The starting design was a 125-residue nanobody set against strands and loops of a gamma-glutamylcyclotransferase AIG2-like domain-containing protein from Thermoactinomycetaceae.

Target sequence: MILYFAYGSCMDELSFKRTVGENGYKLMGRAVLPDFRLAFTLYSPNRKGGVADILWSPGETVEGILYQLNPKALPDLDEREGVSHGRYKRIQVNVCHQGKKKMAMTYTVVKKESKEVCPHPSYLKEIMRGAGRLSREYQEQLRKACKERFGIFV

Starting nanobody: EVQLVESGGRLVRTGGSLRLSCAASGYTFSTSIMGWFRQAPGKEREVVAAINTEFGKTWYADSVKGRFTISRDNAKNTVYLQMNSLKPEDTAVYYCARINPYGPSRNPVDLVDYWGQGTQVTVSS

Structure prediction before any mutation:
């Protein structure tokens, strides 16, 4: 069994299910990744804008969704993340879920841009749909960041 | 062109206090991540504390929590490390460093793009 921490578009369960199938996962709920921040570090032609990543950042946190992933679904998830084309790579992180530290797999951009790439509004809307399970404070933080950094209202 | 100059290292007794300073130049200090690292004889270099200079948020290694405080002064482009309740095991060369979070690793040592020259801290029993 594999624990998977989603912090981007895969937090939208409808979108995620299309990739891994209904029997490919179980939803475990909200988890918190300490000492990282959300950033958009890679242009995606398919998304027509920047896609989500995490950067080490003292004292900041990223919230996301923890899934229990069937190992057979991993190739489909890797393909969505463009692993074979060098877009994202798997890494291991420690997240807090229900007060307990858990080791989970997640994805990070392999070759990051040196400055953020503005995400497309439709991509951000997908992220915000999945963010409905996250804390109210984090959701407001996301909306504020999108407005301040990119001029995008979600 | 990036320069990081540490000062303040010296011999102190167990239980003593010491403040290290790091003067930075050649880049935009106020939107960076800065860290203090140390290397004891025969050991690998390790991160001690880090600070996001823009927002003042900090991180500490477990071995120094409650005893060490990292801070910055954006007007002076300077990072400080206040070290209290010093122990012999704190003896090391202390390095100021700039951390590039866009690097390829999540280990802070591997994310450093500029190191200072180091300043020796020696804690006697």
């Amino acid at each position: 069994m594999i624990l998977y921490f989603a912090y981007g578009s895969c937090m939208d369960e409808l979108s995620f299910k299309r990739t891994v199938g209904e029997n490919g996962y179980k939803l475990m709920g909200r988890a918190v990744l300490p000492d990282f921040r959300l950033a958009f570090t890679l242009y995606s032609p398919n998304r027509k804008g920047g896609v989500a990543d995490i950067l080490w950042s003292p004292g900041e946190t990223v919230e996301g969704i923890l899934y229990q992933l069937n190992p057979k679904a991993l190739p489909d998830l890797d393909e969505r993340e463009g692993v074979s084309h060098g877009r994202y790579k798997r890494i291991q992180v420690n997240v807090c879920h229900q007060g307990k530290k858990k080791m989970a797999m997640t994805y990070t951009v392999v070759k990051k841009e040196s400055k953020e790439v503005c995400p497309h509004p439709s991509y951000l809307k997908e992220i915000m749909r999945g963010a409905g399970r996250l804390s109210r404070e984090y959701q407001e933080q996301l909306r504020k960041a999108c407005k301040e950094r990119f001029g995008i209202f979600v | 062109e990036v320069q990081l100059v540490e000062s303040g290292g010296r011999l102190v007794r167990t239980g003593g206090s010491l403040r290290l300073s790091c003067a930075a130049s050649g880049y935009t200090f106020s939107t960076s991540i800065m860290g203090w690292f140390r290397q004891a004889p025969g050991k690998e270099r390790e991160v001690v504390a880090a600070i996001n200079t823009e927002f003042g948020k900090t991180w500490y290694a477990d071995s120094v929590k409650g005893r060490f405080t990292i801070s910055r002064d954006n007007a002076k482009n300077t990072v400080y490390l206040q070290m209290n309740s010093l122990k012999p095991e704190d003896t090391a060369v202390y390095y100021c460093a700039r951390i590039n979070p866009y690097g390829p690793s999540r280990n802070p040592v591997d994310l450093v793009d500029y190191w200072g020259q180091g300043t020796q801290v020696t804690v006697s029993s």

The nanobody's I33, A50, K57, W59, I99 and P108 gathered around the target's W56, P58 and G59. From CDR3, Y102 lay against target T41, L55, K112 and S114, while P104 and R106 hydrogen-bonded to target K89 and Q92. Numbering is sequential along each chain and follows no antibody scheme. All structures and binding outcomes here were predicted by computer, not measured.

Each candidate carried one swap made on the parent, the best design up to that point.

## Candidate 1: T58I

T to I at position 58 changed a CDR2 residue that only grazed target P58 and G59. Next to the parent, this candidate was predicted to bind far worse. It found no reliable pose, so contacts could not explain the loss.

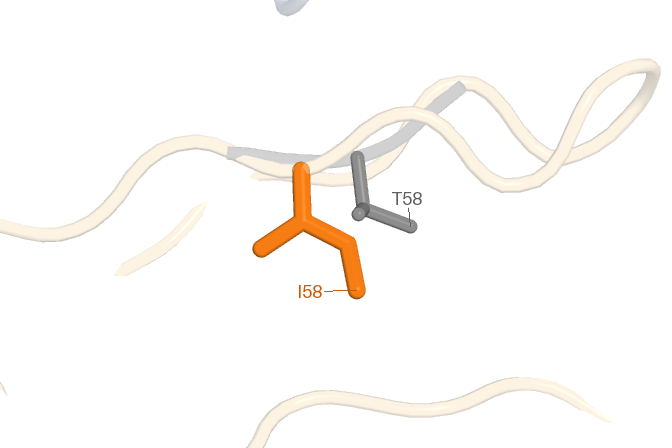
T58I, with the old side chain gray and the new one orange; target residues, blue in close-ups, are too distant to appear here. In every panel, a dashed line is a polar contact in that particular model; the discussion ignores those that don't recur across predictions.

## Candidate 2: P101L

P to L at position 101 replaced a CDR3 proline that brushed target L55, W56 and K112. Following the swap, modelled binding was severely impaired. No convincing pose emerged, perhaps because proline's rigid ring had held the loop in shape.

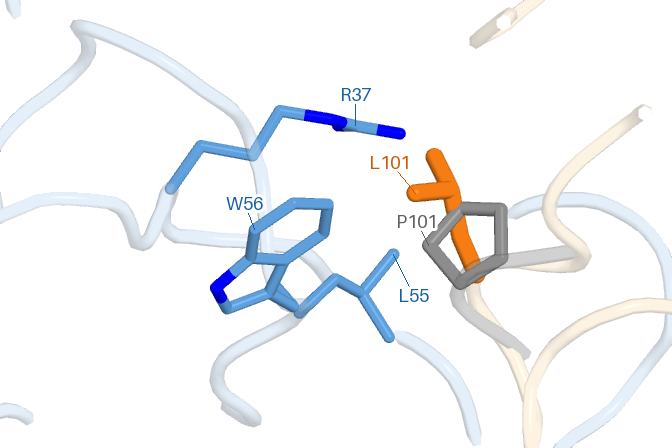
P101L laid onto the parent's pose, beside target R37, L55 and W56.

## Candidate 3: F55K

F to K at position 55 altered a CDR2 residue with no consistent target contact. The computed verdict was beneficial, and this candidate became the parent. K55 formed a salt bridge with target E60, probably putting an idle position to work through charge pairing.

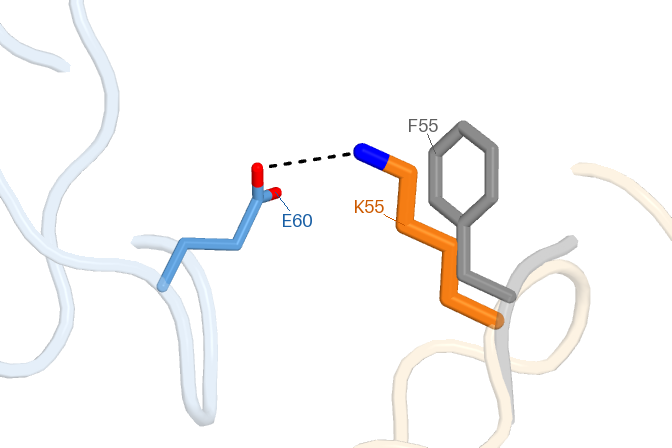
F55K with target E60.

## Candidate 4: W59R

W to R at position 59 replaced a CDR2 ring resting on target D35, W56 and P58. The swap was predicted to make a tighter binder and was kept. R59 still touched D35 and P58 and added a salt bridge to D35, the likely source of the gain. It let go of target W56, which the binder's L111 now contacted.

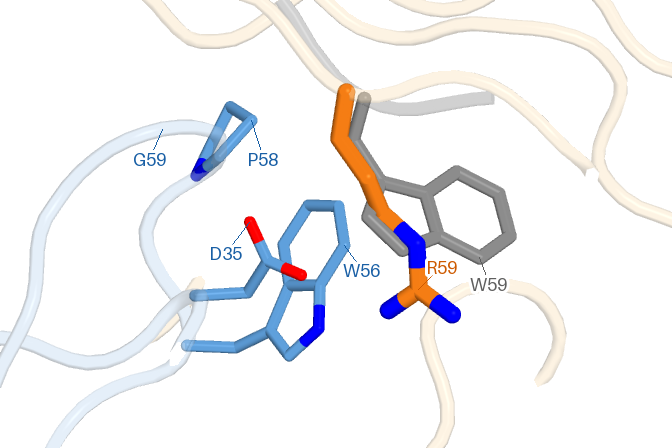
W59R with target D35, W56, P58 and G59.

## Candidate 5: I33Y

I to Y at position 33 enlarged a CDR1 side chain that sat against target P58. Compared with the parent, now carrying K55 and R59, the candidate was predicted to bind worse. Y33 touched target S57 as well as P58, but its large ring may have fitted less comfortably than isoleucine.

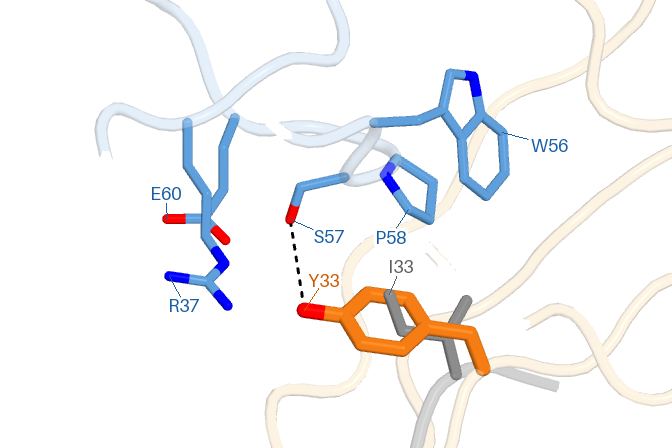
I33Y with target W56, S57, P58 and their neighbours.

## Candidate 6: K57I

K to I at position 57 removed a CDR2 lysine lying against target G59. After the swap, the modelled complex showed impaired binding. I57 still touched G59, while binder P104 lost its backbone hydrogen bond to target K89. Lysine's flexibility, or its charge near target E60, may have mattered.

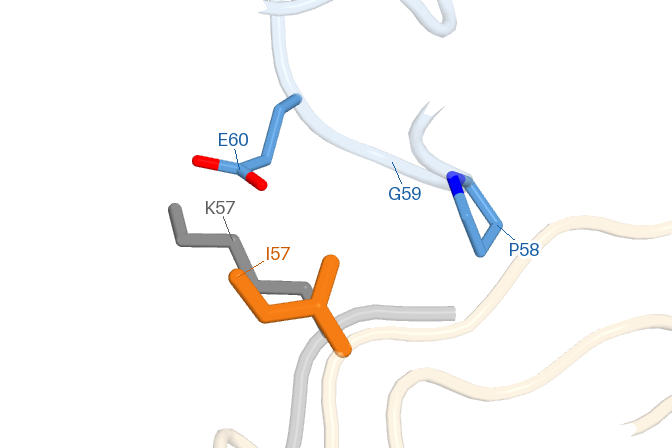
K57I with target P58, G59 and E60.

## Candidate 7: P104Y

P to Y at position 104 changed the CDR3 residue with the backbone hydrogen bond to target K89. The predicted effect was inconsequential, and the parent stayed. Y104 lost that bond, made one to the backbone of target V110, and lay against K89, V110 and K112. The gains and losses may have roughly cancelled.

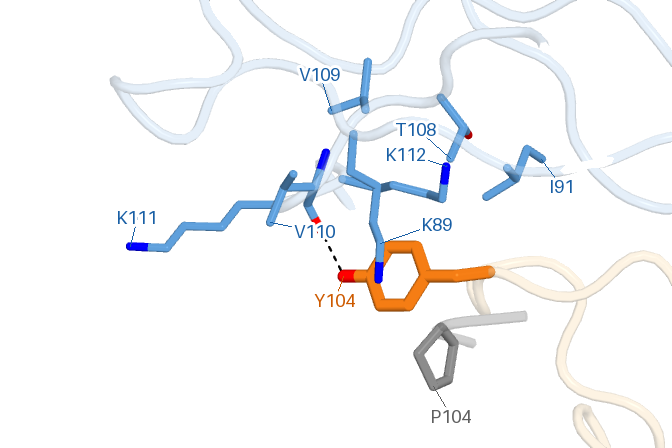
P104Y, with the parent laid onto the new pose, near target K89, V110 and K112.

## Candidate 8: K57V

K to V at position 57 again replaced the lysine beside target G59. The prediction was for a much looser binder. As with isoleucine, the G59 contact survived and the bond from binder P104 to target K89 disappeared. Both results suggested that uncharged, branched side chains suited this spot poorly, though the contacts did not show why valine fared worse.

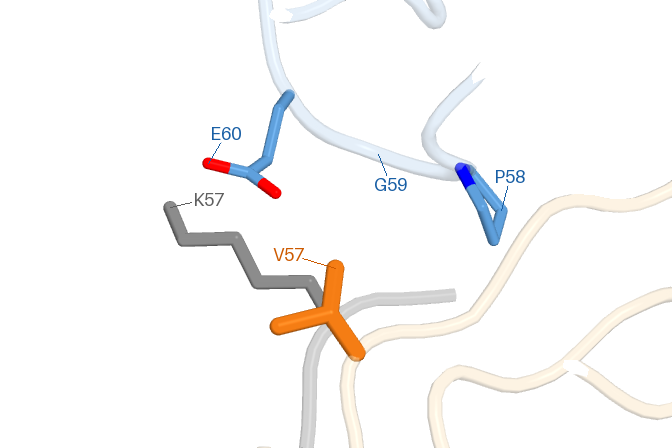
K57V with target P58, G59 and E60.

## Candidate 9: I51P

I to P at position 51 altered a CDR2 residue that scarcely reached target P58. Relative to the parent, the candidate was expected to bind far worse. It had no dependable pose. Proline restricts the backbone and removes a hydrogen-bond donor, so it may have distorted the base of the loop.

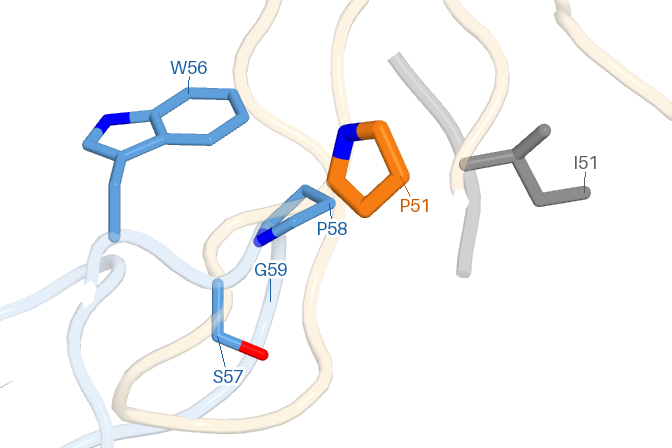
I51P laid onto the parent's pose, near target W56, S57, P58 and G59.

## Candidate 10: I51F

I to F at position 51 put a ring at the same site, on the fringe of target P58. With this swap, computed binding was impaired. F51 hardly touched the target either. Binder N52 gained contacts with target S57 and P58, but binder K55 lost its salt bridge to E60, suggesting that the extra bulk had shifted CDR2.

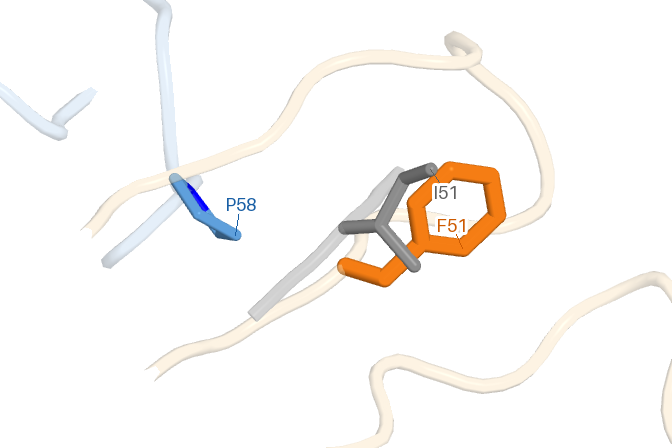
I51F with target P58.

## Candidate 11: I33D

I to D at position 33 placed an acid where isoleucine had leaned on target P58. The modelled verdict was strongly detrimental. D33 made only faint contact with P58, and the salt bridge from binder K55 to target E60 was lost. A short, charged side chain was probably a poor partner for proline's nonpolar ring.

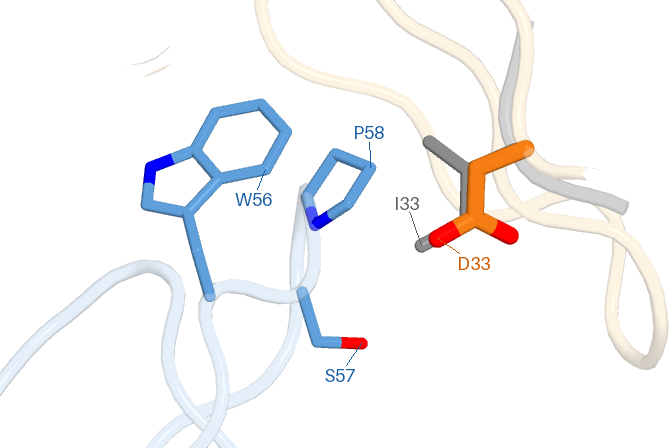
I33D with target W56, S57 and P58.

## Candidate 12: T58M

T to M at position 58 lengthened the residue that skimmed target P58 and G59. The predicted binder was neither tighter nor looser, so the swap was not kept. M58 stayed just as peripheral. Size alone therefore could not explain isoleucine's result here; flexible methionine may have avoided a strain caused by extra bulk close to the backbone.

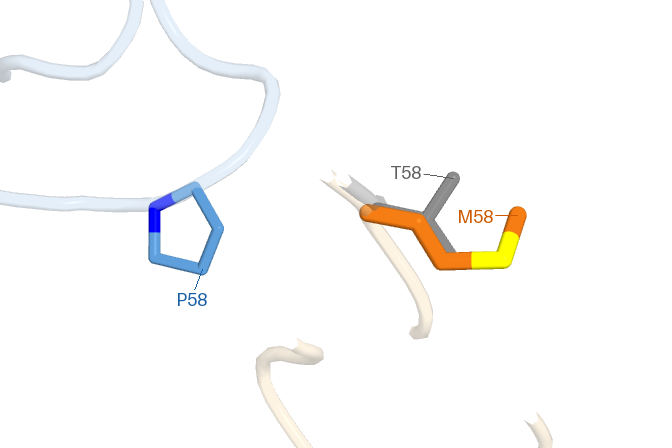
T58M with target P58.

## Candidate 13: A50M

A to M at position 50 extended a small CDR2 residue tucked against target W56 and P58. Set beside the parent, this candidate was predicted to bind far worse. No trustworthy pose remained, most likely because the space had room for little more than a methyl group.

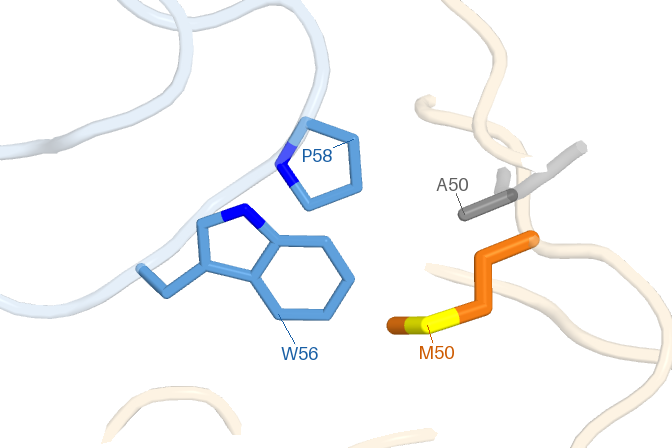
A50M with target W56 and P58.

## Candidate 14: R106I

R to I at position 106 replaced a CDR3 arginine that touched target F36 and I91 and hydrogen-bonded to the backbone of Q92. Following the swap, the modelled complex showed improved binding, and the candidate became the parent. I106 gave up the hydrogen bond but kept F36 and I91, a hydrophobic pair that plausibly preferred an uncharged neighbour. Binder Y102 also gained hydrogen bonds to target R37 and E116, which may have contributed.

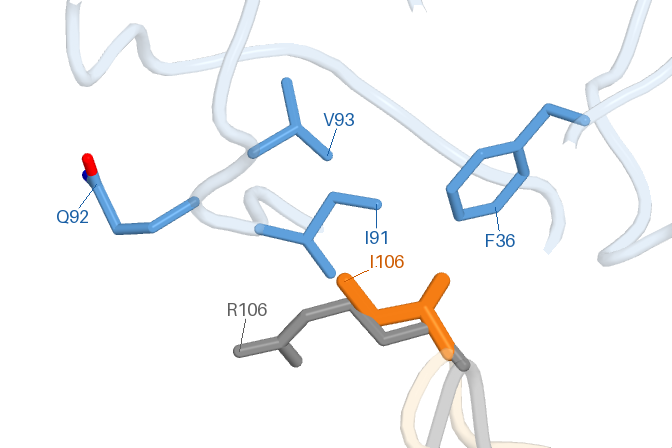
R106I with target F36, I91, Q92 and V93.

## Candidate 15: I33D

I to D at position 33 came up again, removing the isoleucine on target P58 from a parent that now carried I106. The computed effect was heavily detrimental. D33 again fell almost out of contact with P58, and this time binder Y102 lost its hydrogen bonds to target R37 and E116. The shared loss at P58 pointed to nonpolar packing as the cause.

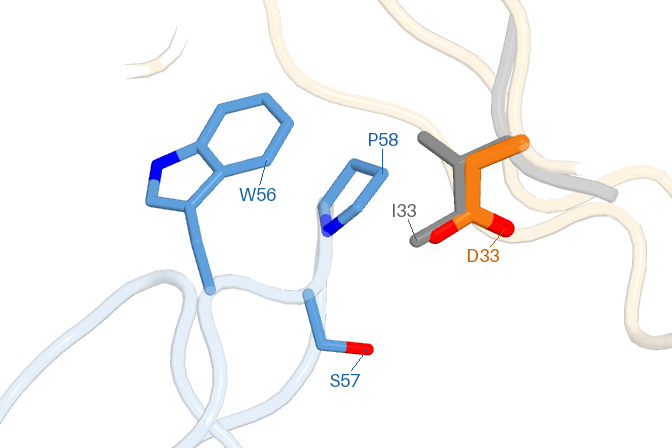
I33D beside target W56, S57 and P58.

## Candidate 16: A50W

A to W at position 50 put the largest side chain where alanine met target W56 and P58. The swap was expected to make a far looser binder. Like methionine, tryptophan left no credible pose, consistent with crowding at the centre of the interface.

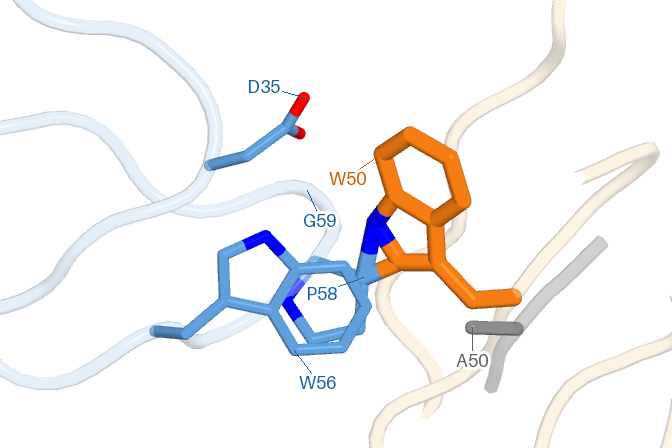
A50W with target D35, W56, P58 and G59.

## Candidate 17: Y102W

Y to W at position 102 exchanged the CDR3 tyrosine that hydrogen-bonded to target R37 and E116 and rested on T41, L55 and K112 through S114. The candidate was predicted to bind about as well as the parent, which was retained. W102 lost both hydrogen bonds, kept target T41, L55 and K112, and lay against K115 and E116. Its broader ring may have offset the missing bonds.

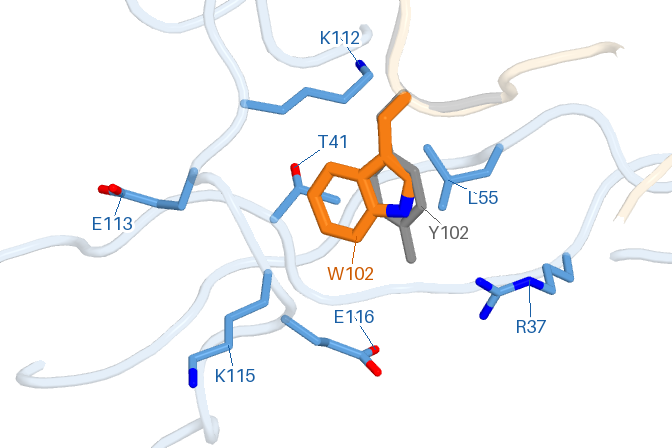
Y102W among target residues including R37, T41, L55, K112 and E116.

## The best design and what the target favors

The best design was candidate 14, combining F to K at position 55, W to R at position 59 and R to I at position 106. It was predicted to bind far better than the start, with a confidently modelled interface.

Final nanobody: EVQLVESGGRLVRTGGSLRLSCAASGYTFSTSIMGWFRQAPGKEREVVAAINTEKGKTRYADSVKGRFTISRDNAKNTVYLQMNSLKPEDTAVYYCARINPYGPSINPVDLVDYWGQGTQVTVSS

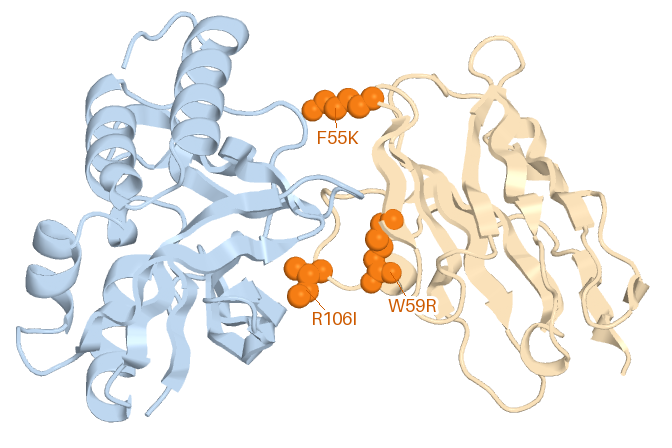
The whole final complex, target pale blue and binder pale orange, with the swapped side chains K55, R59 and I106 as orange spheres.

The predictions favor a snug nonpolar core around target W56 and P58, built from a small residue at binder position 50, isoleucine at 33, and I99, P108 and L111. Around it, they favor positive side chains at 55 and 59 to pair with target E60 and D35, and lysine at 57. In CDR3, they favor a hydrophobic residue at 106 facing target F36 and I91, and accept either tyrosine or tryptophan at 102 and proline or tyrosine at 104.

They argue against bulk at binder position 50, an acid or a large ring at 33, and branched hydrophobic residues at 57 or 58. They also favor keeping the binder's I51 and P101, which hardly touched the target but probably shaped the loops that did.